How does a small antibody domain hold a surface where oily side chains lie among charges of both signs? Covering the nonpolar groups sheds water favourably, but each polar group buried with them needs a new partner. That is the problem posed by this site, part helix and part loop, on the putative antitermination protein Q of Escherichia coli.

Target sequence: MRDIQMVLERWGAWAASGNTGVDYSPIAAGFKGLLPSTAKPRPACSDDDGLIIENCLTRLKKKKPDEYSLLVAHYLLRISKRQIARTRKKSEKAIRIEMQIAEGFIDGCLSMLGVRLEMDDWLPKKVKND

Starting nanobody: QVQLVESGGGLVQAGGSLRLSCAASGRTSNIRNMGWFRQAPGKEREFVAVVEVRTGGTDYAHSVKGRFTISRDNAKNTVYLQMNSLKPEDTAVYYCAVRVLEGRSSYTTYWGQGTQVTVSS

Predicted complex (target, then binder):
């Protein structure tokens, strides 16, 4: 079972360090002055994995643009869920739930595609929990 | 081809610490990631920690985050795993692994022989 949060962390590092052809500036403008300047580096995914994940994100953007914005803010721009909640004038619980929905959408897209990511062997398996 | 040699395993009491080392030799110039995996009896091998060579970026399995630290000696192609606050469930054979870029997007993983870590209660 894939840990979708670690997948998106690896995507975020990849997207932040390279030219993906995607314009994130509308989302970044909503968080000016909040962008972390000294965040620790994270391992990036490969270009091939990054492109697969971008395809899934494009589908999310079309169907649920607000959820897409949450993933970009948190995983690419590295804004905390607490900070996102303040900016959106929502509770942190509400943001965590919406983030989980967005994460589930991407995880579902990856499952439907049936692809194995190059990173998959280098991710922890999720612990079974209810 | 890359050869990996782990050391530093052993028997330790719960709450204790160990430091694992792994030296890489051979064709090491295209190593992109160095990391640690572990395999407990009757279980599949699982990811523990990784460091990206170019950036120093690190990542950890949830079960070890905050207790284990991965680090690298750039000059010696050596990766370390500092394991603190050890628990009996950390008992496993620990494998060093490296990810080598072989072509445009083709990666190969090379594995060490493993070193036993046993945490007694």
């Amino acid at each position: 079972m894939r840990d979708i949060q670690m997948v998106l962390e690896r995507w975020g590092a990849w997207a932040a360090s390279g030219n993906t052809g995607v314009d994130y500036s509308p989302i970044a403008a909503g968080f000016k002055g909040l962008l972390p300047s000294t965040a620790k580096p994270r391992p990036a995914c490969s270009d091939d994995d990054g492109l697969i994940i971008e395809n899934c994100l494009t589908r999310l953007k079309k169907k649920k643009p607000d959820e897409y914005s949450l993933l970009v803010a948190h995983y690419l721009l590295r804004i905390s869920k607490r900070q996102i909640a303040r900016t959106r004038k929502k509770s942190e619980k509400a943001i965590r739930i919406e983030m989980q929905i967005a994460e589930g959408f991407i995880d579902g897209c990856l499952s439907m595609l049936g692809v194995r990511l190059e990173m998959d062997d280098w991710l922890p398996k999720k612990v079974k929990n209810d | 081809q890359v050869q990996l040699v782990e050391s530093g395993g052993g028997l330790v009491q719960a709450g204790g610490s160990l430091r694992l080392s792994c030296a890489a030799s051979g064709r090491t110039s295209n190593i992109r990631n160095m990391g640690w995996f572990r395999q407990a009896p009757g279980k599949e091998r699982e990811f523990v920690a990784v460091v990206e060579v170019r950036t120093g970026g690190t990542d950890y399995a949830h079960s070890v985050k905050g207790r284990f630290t991965i680090s690298r000696d750039n000059a010696k192609n050596t990766v370390y795993l500092q394991m603190n606050s050890l628990k009996p469930e950390d008992t496993a054979v620990y494998y060093c692994a490296v990810r080598v870029l072989e072509g445009r997007s083709s990666y190969t993983t090379y594995w060490g022989q493993g070193t036993q870590v046993t945490v007694s209660s």

Residues are numbered sequentially along each chain, not by an antibody scheme. All structures and binding changes here are computed, and none is measured at the bench.

At the outset, the binder's Phe37, Phe47, Val50, Ala97 and Arg99 surround the target's Trp122, while its Glu44 forms a salt bridge with the target's Lys125. Each step makes substitutions in the binder and is compared with the parent sequence, the best design up to that point.

Is the R99N/S105D variant predicted to bind the target more strongly?

Prediction: No, it appears to bind more weakly. In the parent sequence, CDR3's Arg99 forms a salt bridge with the target's Glu118 and lies against Trp122, while Ser105 grazes the target's Asp48. The variant cannot be placed reliably. Asparagine may be too short to replace arginine, and Asp105 may repel Asp48.

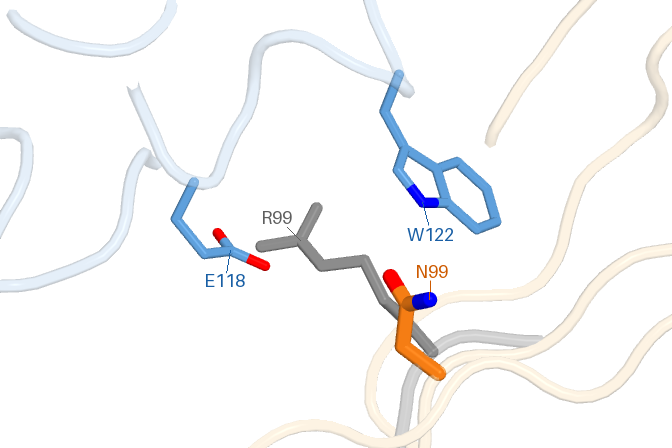
R99N, overlaid on the parent pose near Glu118 and Trp122, with the old side chain gray, the new one orange and target residues blue. The close-ups each come from a single predicted structure, whose polar contacts are dashed; a bond that most other predictions lack is treated as absent in the text.

Does D59Q/S105N damage binding to the target?

Prediction: It doesn't; modelled binding improves greatly. CDR2's Asp59 has a salt bridge to the target's Arg10 and touches Met6 and Pro43. Gln59 keeps that packing and hydrogen-bonds to the target's Glu9, Arg10 and Met6 backbone. A neutral amide both donates and accepts, which plausibly suits these mixed charges. Asn105 hydrogen-bonds to the target's Asp48, and the binder's Thr58 gains a backbone hydrogen bond with the target's Pro41. Both substitutions enter the parent sequence, with their separate shares unknown.

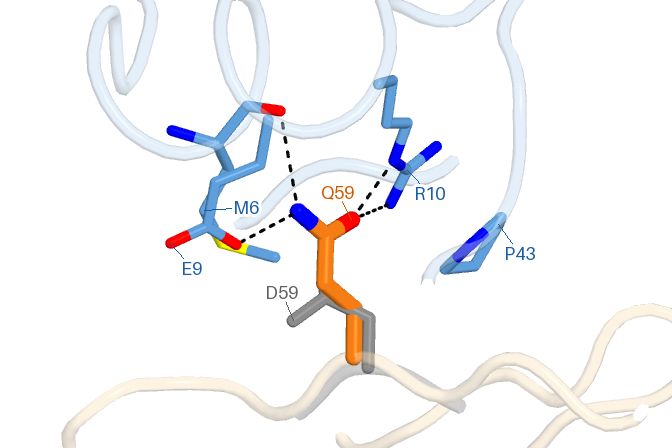
D59Q beside the target's Met6, Glu9, Arg10 and Pro43.

What verdict would you give N33R/E52L for binding the target?

Prediction: Unfavourable; computed binding falls sharply. CDR1's Asn33 rests on the target's Trp122, and CDR2's Glu52 touches the target's Pro43 and hydrogen-bonds to the Ala44 backbone. No dependable arrangement emerges for the variant. Leucine's side chain cannot make that bond, and Arg33 may bring positive charge too near the target's Arg10.

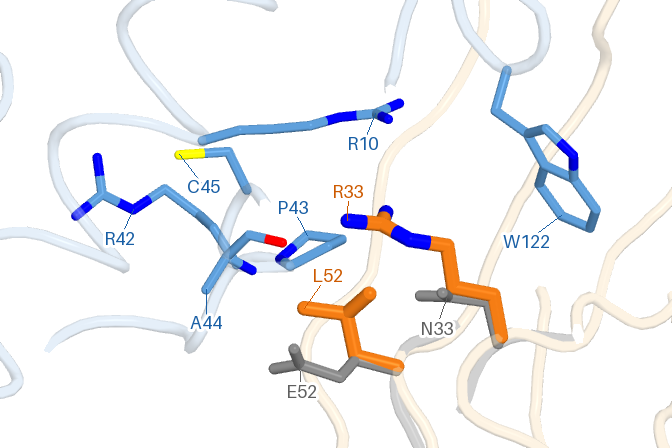
N33R/E52L, overlaid on the parent pose near the target's Arg10, Pro43, Ala44 and Trp122.

What is the effect of T55S/R99S on binding?

Prediction: Negative, and strongly so. CDR2's Thr55 only brushes the target's Pro41 and Arg42, whereas Arg99 engages both Glu118 and Trp122. The variant's position is uncertain, but shortening Arg99 seems the likelier cause, since serine would struggle to reach either partner.

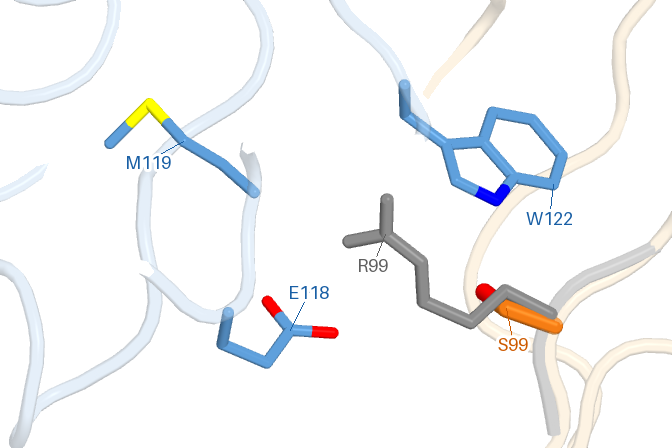
R99S, overlaid on the parent pose near the target's Glu118, Met119 and Trp122.

Would A97T/Y107W be a stronger or a weaker candidate for binding?

Prediction: Much weaker, it seems. In CDR3, Ala97 sits against the target's Trp122 and Tyr107 against its Glu118. Both replacements are larger, and the model finds no convincing fit. A branched threonine may crowd Trp122, or the broader ring at 107 may fit poorly.

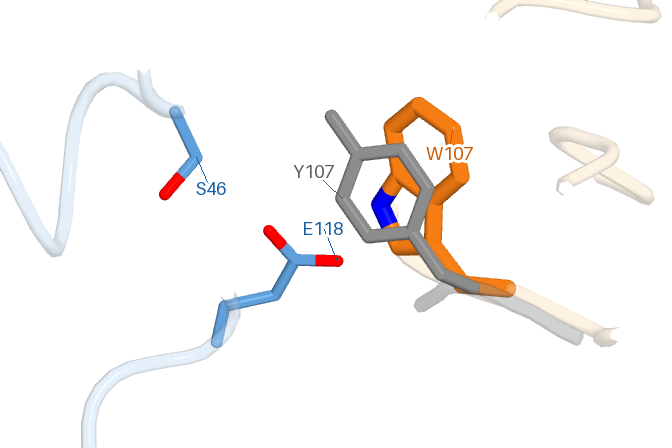
Y107W, overlaid on the parent pose near the target's Ser46 and Glu118.

Is the G56L/T58W variant going to bind the target worse?

Prediction: Yes, it is expected to bind far worse. In CDR2, Leu56 skims the target's Pro41 just as glycine does. Trp58 keeps threonine's backbone hydrogen bond to Pro41 and adds packing on the target's Lys40 and Pro41. These contacts do not explain the loss, though the loop may need glycine's flexibility.

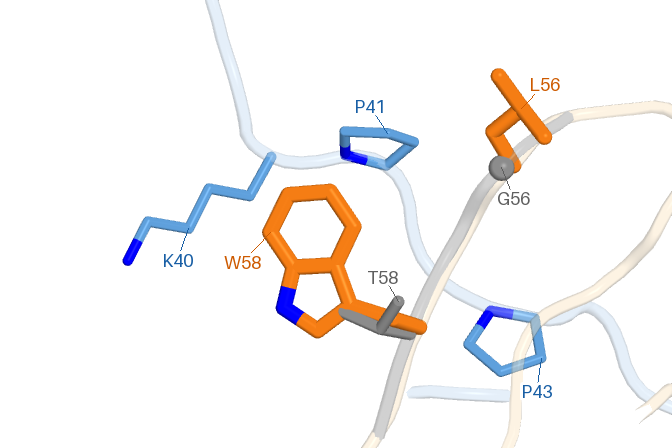
G56L/T58W beside the target's Lys40, Pro41 and Pro43.

Is T55A/Y107N predicted to bind more strongly?

Prediction: No, it appears to bind more weakly. Ala55, like threonine, makes only glancing contact with the target's Pro41. Asn107 replaces tyrosine's packing on the target's Glu118 with a hydrogen bond. An exposed hydrogen bond competes with water and may not repay the loss of the ring, although Ala55 could also contribute.

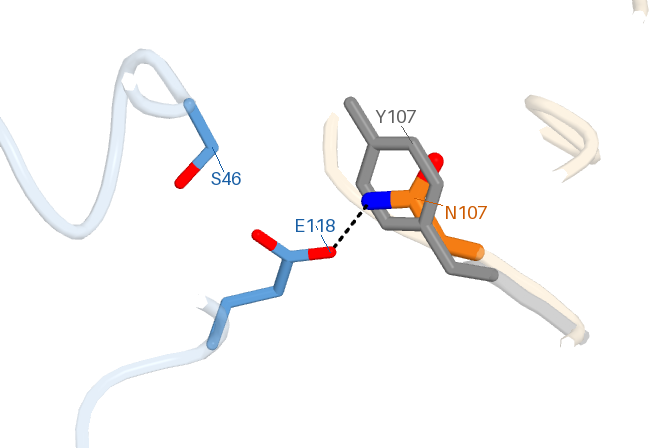
Y107N beside the target's Ser46 and Glu118.

Does R32K/T109D damage binding?

Prediction: It doesn't; modelled binding improves. CDR1's Arg32 has no lasting contact, but Lys32 hydrogen-bonds to the backbone of the target's Ala44. CDR3's Asp109 keeps threonine's hydrogen bond and packing with the target's Trp122, and a carboxylate is a good acceptor for an indole NH. The gain comes even though Asp109 approaches the target's like-charged Asp121 and Arg99 loses its salt bridge to Glu118. Both substitutions join the parent sequence.

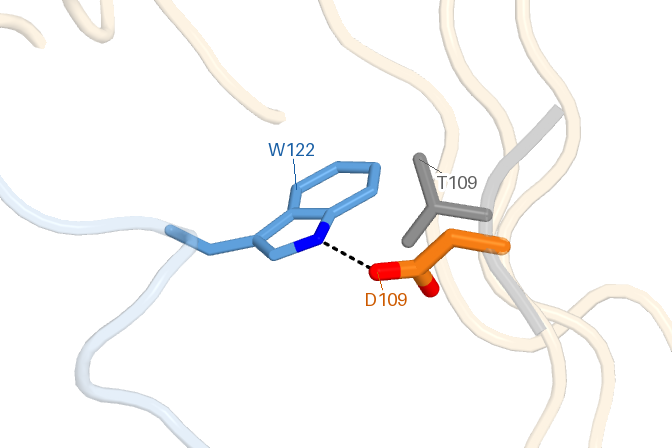
T109D beside the target's Trp122.

What verdict would you give G57S/Q59D?

Prediction: Unfavourable; computed binding drops steeply. CDR2's Gly57 lightly touches the target's Pro41, Arg42 and Pro43, and Gln59 bonds to Met6, Glu9 and Arg10. The variant has no trustworthy placement. Aspartate cannot donate hydrogen bonds as glutamine does, but the starting design accommodates it, so Ser57 may share the blame.

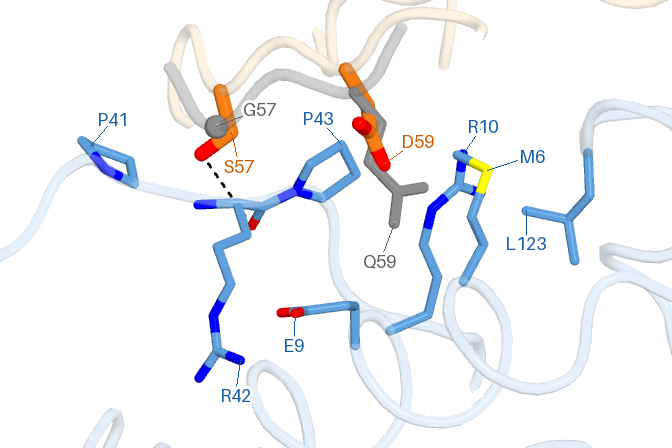
G57S/Q59D near the target's Met6, Glu9, Arg10 and Pro41 to Pro43.

What does E52Y/Q59D do to binding?

Prediction: Negative, by a wide margin. The binder again gives up the Gln59 amide, this time along with the Glu52 carboxylate that bonds to the target's Ala44 backbone. The resulting complex is too uncertain to read. Two large losses involving Q59D suggest that glutamine matters, though neither isolates it.

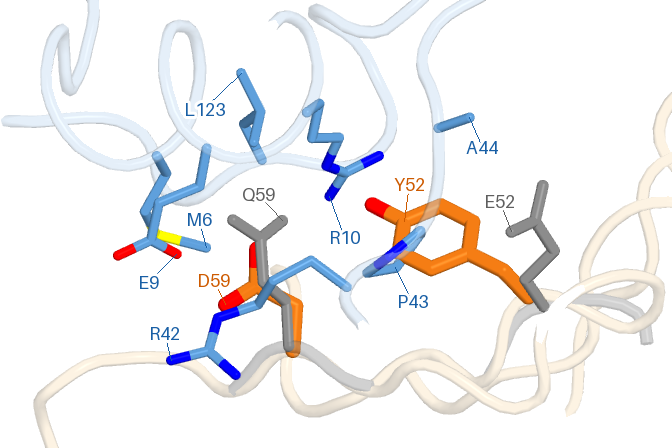
E52Y/Q59D, overlaid on the parent pose near the target's Met6, Glu9, Arg10, Pro43 and Ala44.

Would N33G/N105Y be a stronger or a weaker candidate?

Prediction: Far weaker, it seems. The binder's Asn33 leans on the target's Trp122, and its Asn105 on Asp48. The variant settles into no reliable orientation. Glycine removes a side chain from beside Trp122, and tyrosine may be too long for the space at Asp48.

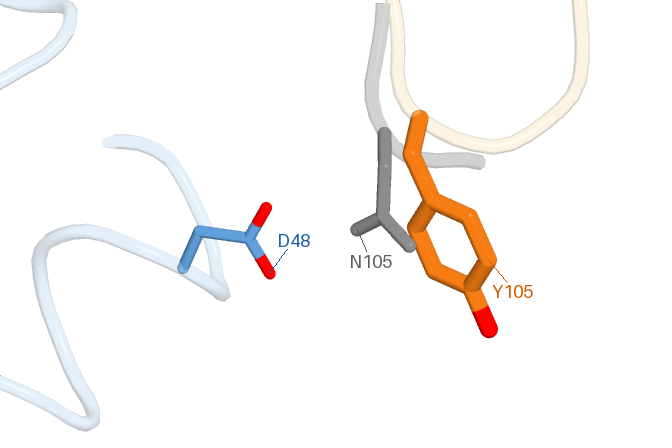
N105Y, overlaid on the parent pose near the target's Asp48.

Is V98W/R99M going to bind worse?

Prediction: Yes, it is expected to bind much worse. In CDR3, Trp98 makes as little contact with the target's Trp122 as valine does. Met99 still lies against Trp122 but lacks arginine's hydrogen bond to the Glu118 backbone. The binder shifts, losing its Glu44 salt bridge to Lys125 and the hydrogen bonds from Thr58 and Gln59 to the target's backbone. Nonpolar length alone may be insufficient at 99, or the bulk at 98 may disturb the loop.

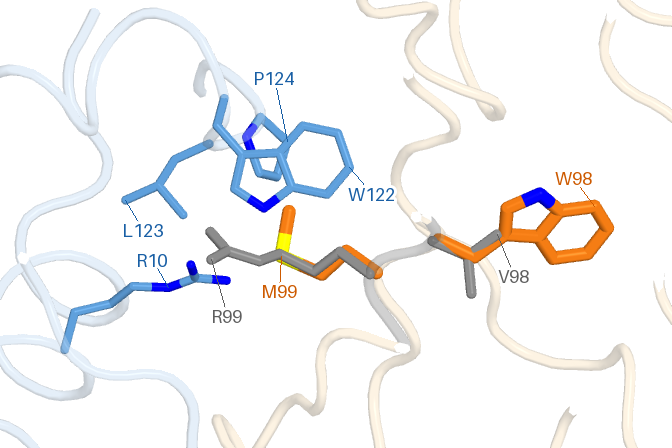
V98W/R99M near the target's Arg10, Trp122, Leu123 and Pro124, with the parent binder overlaid on the new pose.

Is N33E/N105H predicted to bind more strongly?

Prediction: Yes, it appears to bind more strongly. Glu33 keeps asparagine's contact with the target's Trp122 and adds a salt bridge to Arg10. His105 retains the packing on the target's Asp48 and forms a hydrogen bond that Asn105 no longer makes in the parent. These complementary pairings probably outweigh Lys32's new closeness to Arg10 and Gln59's lost packing there. Both substitutions are carried into the parent sequence.

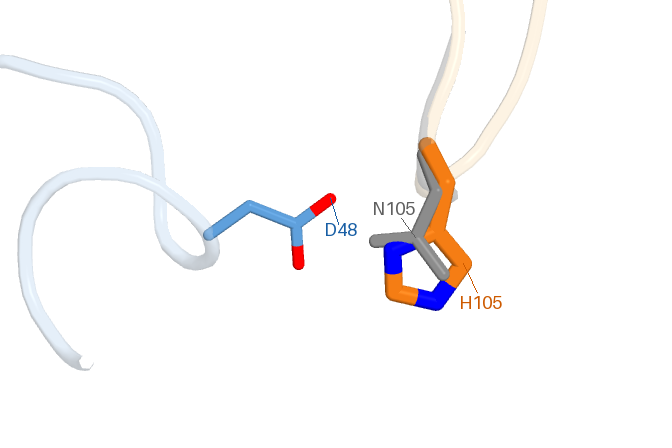
N105H beside the target's Asp48.

Does E52R/D109Y damage binding?

Prediction: It does; modelled binding suffers badly. The binder's Glu52 hydrogen-bonds to the target's Ala44 backbone, and its Asp109 to Trp122. The variant's contacts cannot be established. Arginine cannot stand in as an acceptor, and tyrosine may crowd Trp122, which would offset any relief of repulsion from the target's Asp121.

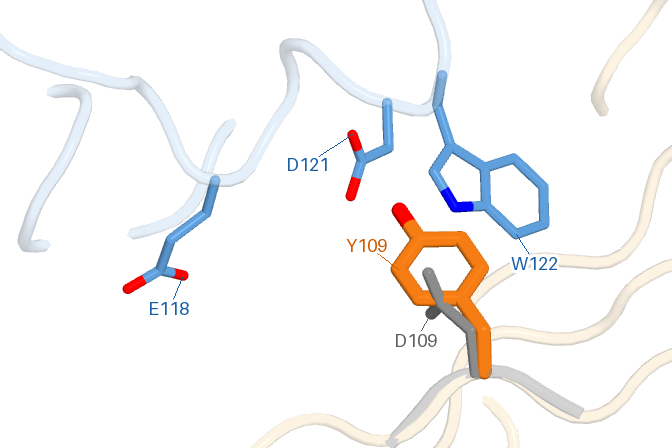
D109Y, overlaid on the parent pose near the target's Glu118, Asp121 and Trp122.

What verdict would you give V50W/G57W?

Prediction: Unfavourable; computed binding goes down a long way. In CDR2, Val50 already meets the target's Trp122, and Gly57 lies along its Pro41 to Pro43 stretch. No credible complex results, perhaps because there is too little room for an indole at one or both positions.

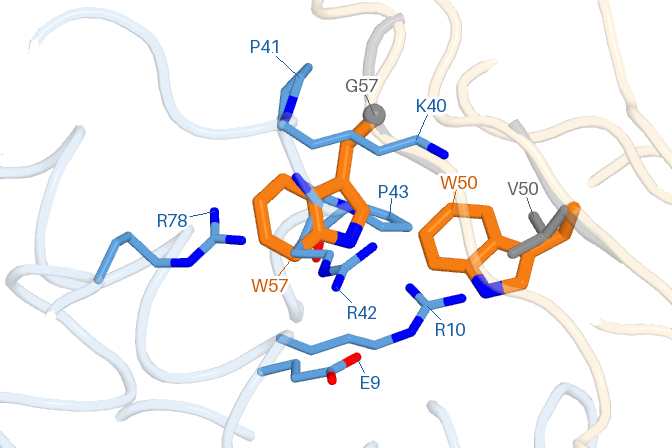
V50W/G57W, overlaid on the parent pose near the target's Glu9, Arg10 and Lys40 to Pro43.

What is the effect of K32S/G35R?

Prediction: Negative, and markedly so. In CDR1, Ser32 loses lysine's hydrogen bond to the target's Ala44 backbone. Arg35 presses on the target's Trp122, which glycine scarcely reaches, but puts positive charge near Arg10. The binder's Glu33 and Phe47 both lose their packing on Trp122, suggesting that the arginine displaces better contacts.

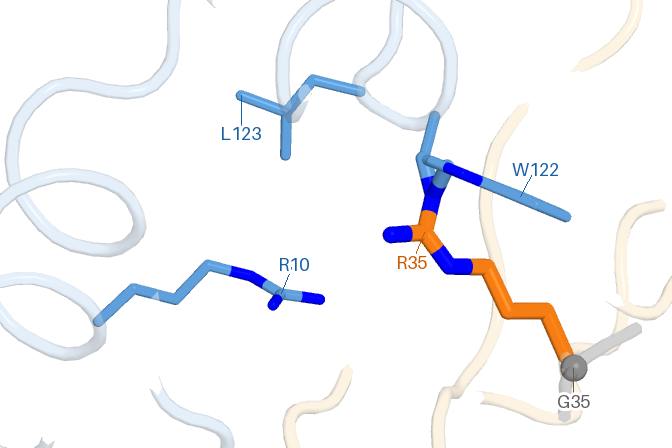
G35R beside the target's Arg10, Trp122 and Leu123.

The best design overall carries R32K/N33E/D59Q/S105H/T109D. It is predicted to bind far better than the starting nanobody, and its interface is modelled with confidence.

Final sequence: QVQLVESGGGLVQAGGSLRLSCAASGRTSNIKEMGWFRQAPGKEREFVAVVEVRTGGTQYAHSVKGRFTISRDNAKNTVYLQMNSLKPEDTAVYYCAVRVLEGRHSYTDYWGQGTQVTVSS

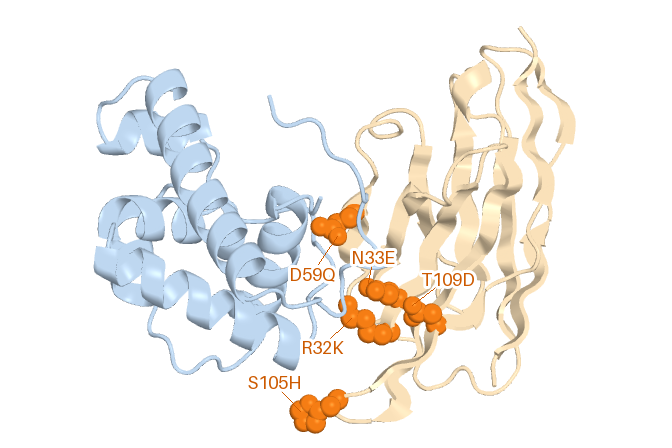
The whole final complex, with the target pale blue, the binder pale orange and side chains that differ from the start as orange spheres.

The predictions favour a close-fitting pocket for the target's Trp122. The binder lines it with aromatic Phe37 and Phe47, small nonpolar Val50 and Ala97, and the long side chains of Glu33 and Arg99, while Asp109 supplies a hydrogen bond. Arginine seems useful at 99 for combining reach with hydrogen-bond donation, even without a salt bridge.

Around that pocket, the predictions favour matched polar groups. These are an amide at binder position 59 for the target's Met6, Glu9 and Arg10, acids at 33 and 44 for its Arg10 and Lys125, and a modestly sized donor at 105 for its Asp48. The binder's Lys32, Glu52 and Thr58 hold the backbone of the target's Pro41 to Ala44 loop, and Tyr107 covers Glu118.

They disfavour extra bulk around Trp122 or in CDR2 positions 56 to 58, arginine at 33 or 35 near the target's Arg10, and replacing Glu52, Gln59 or Arg99. Because every step changes a pair of residues, these preferences remain inferences about the individual positions.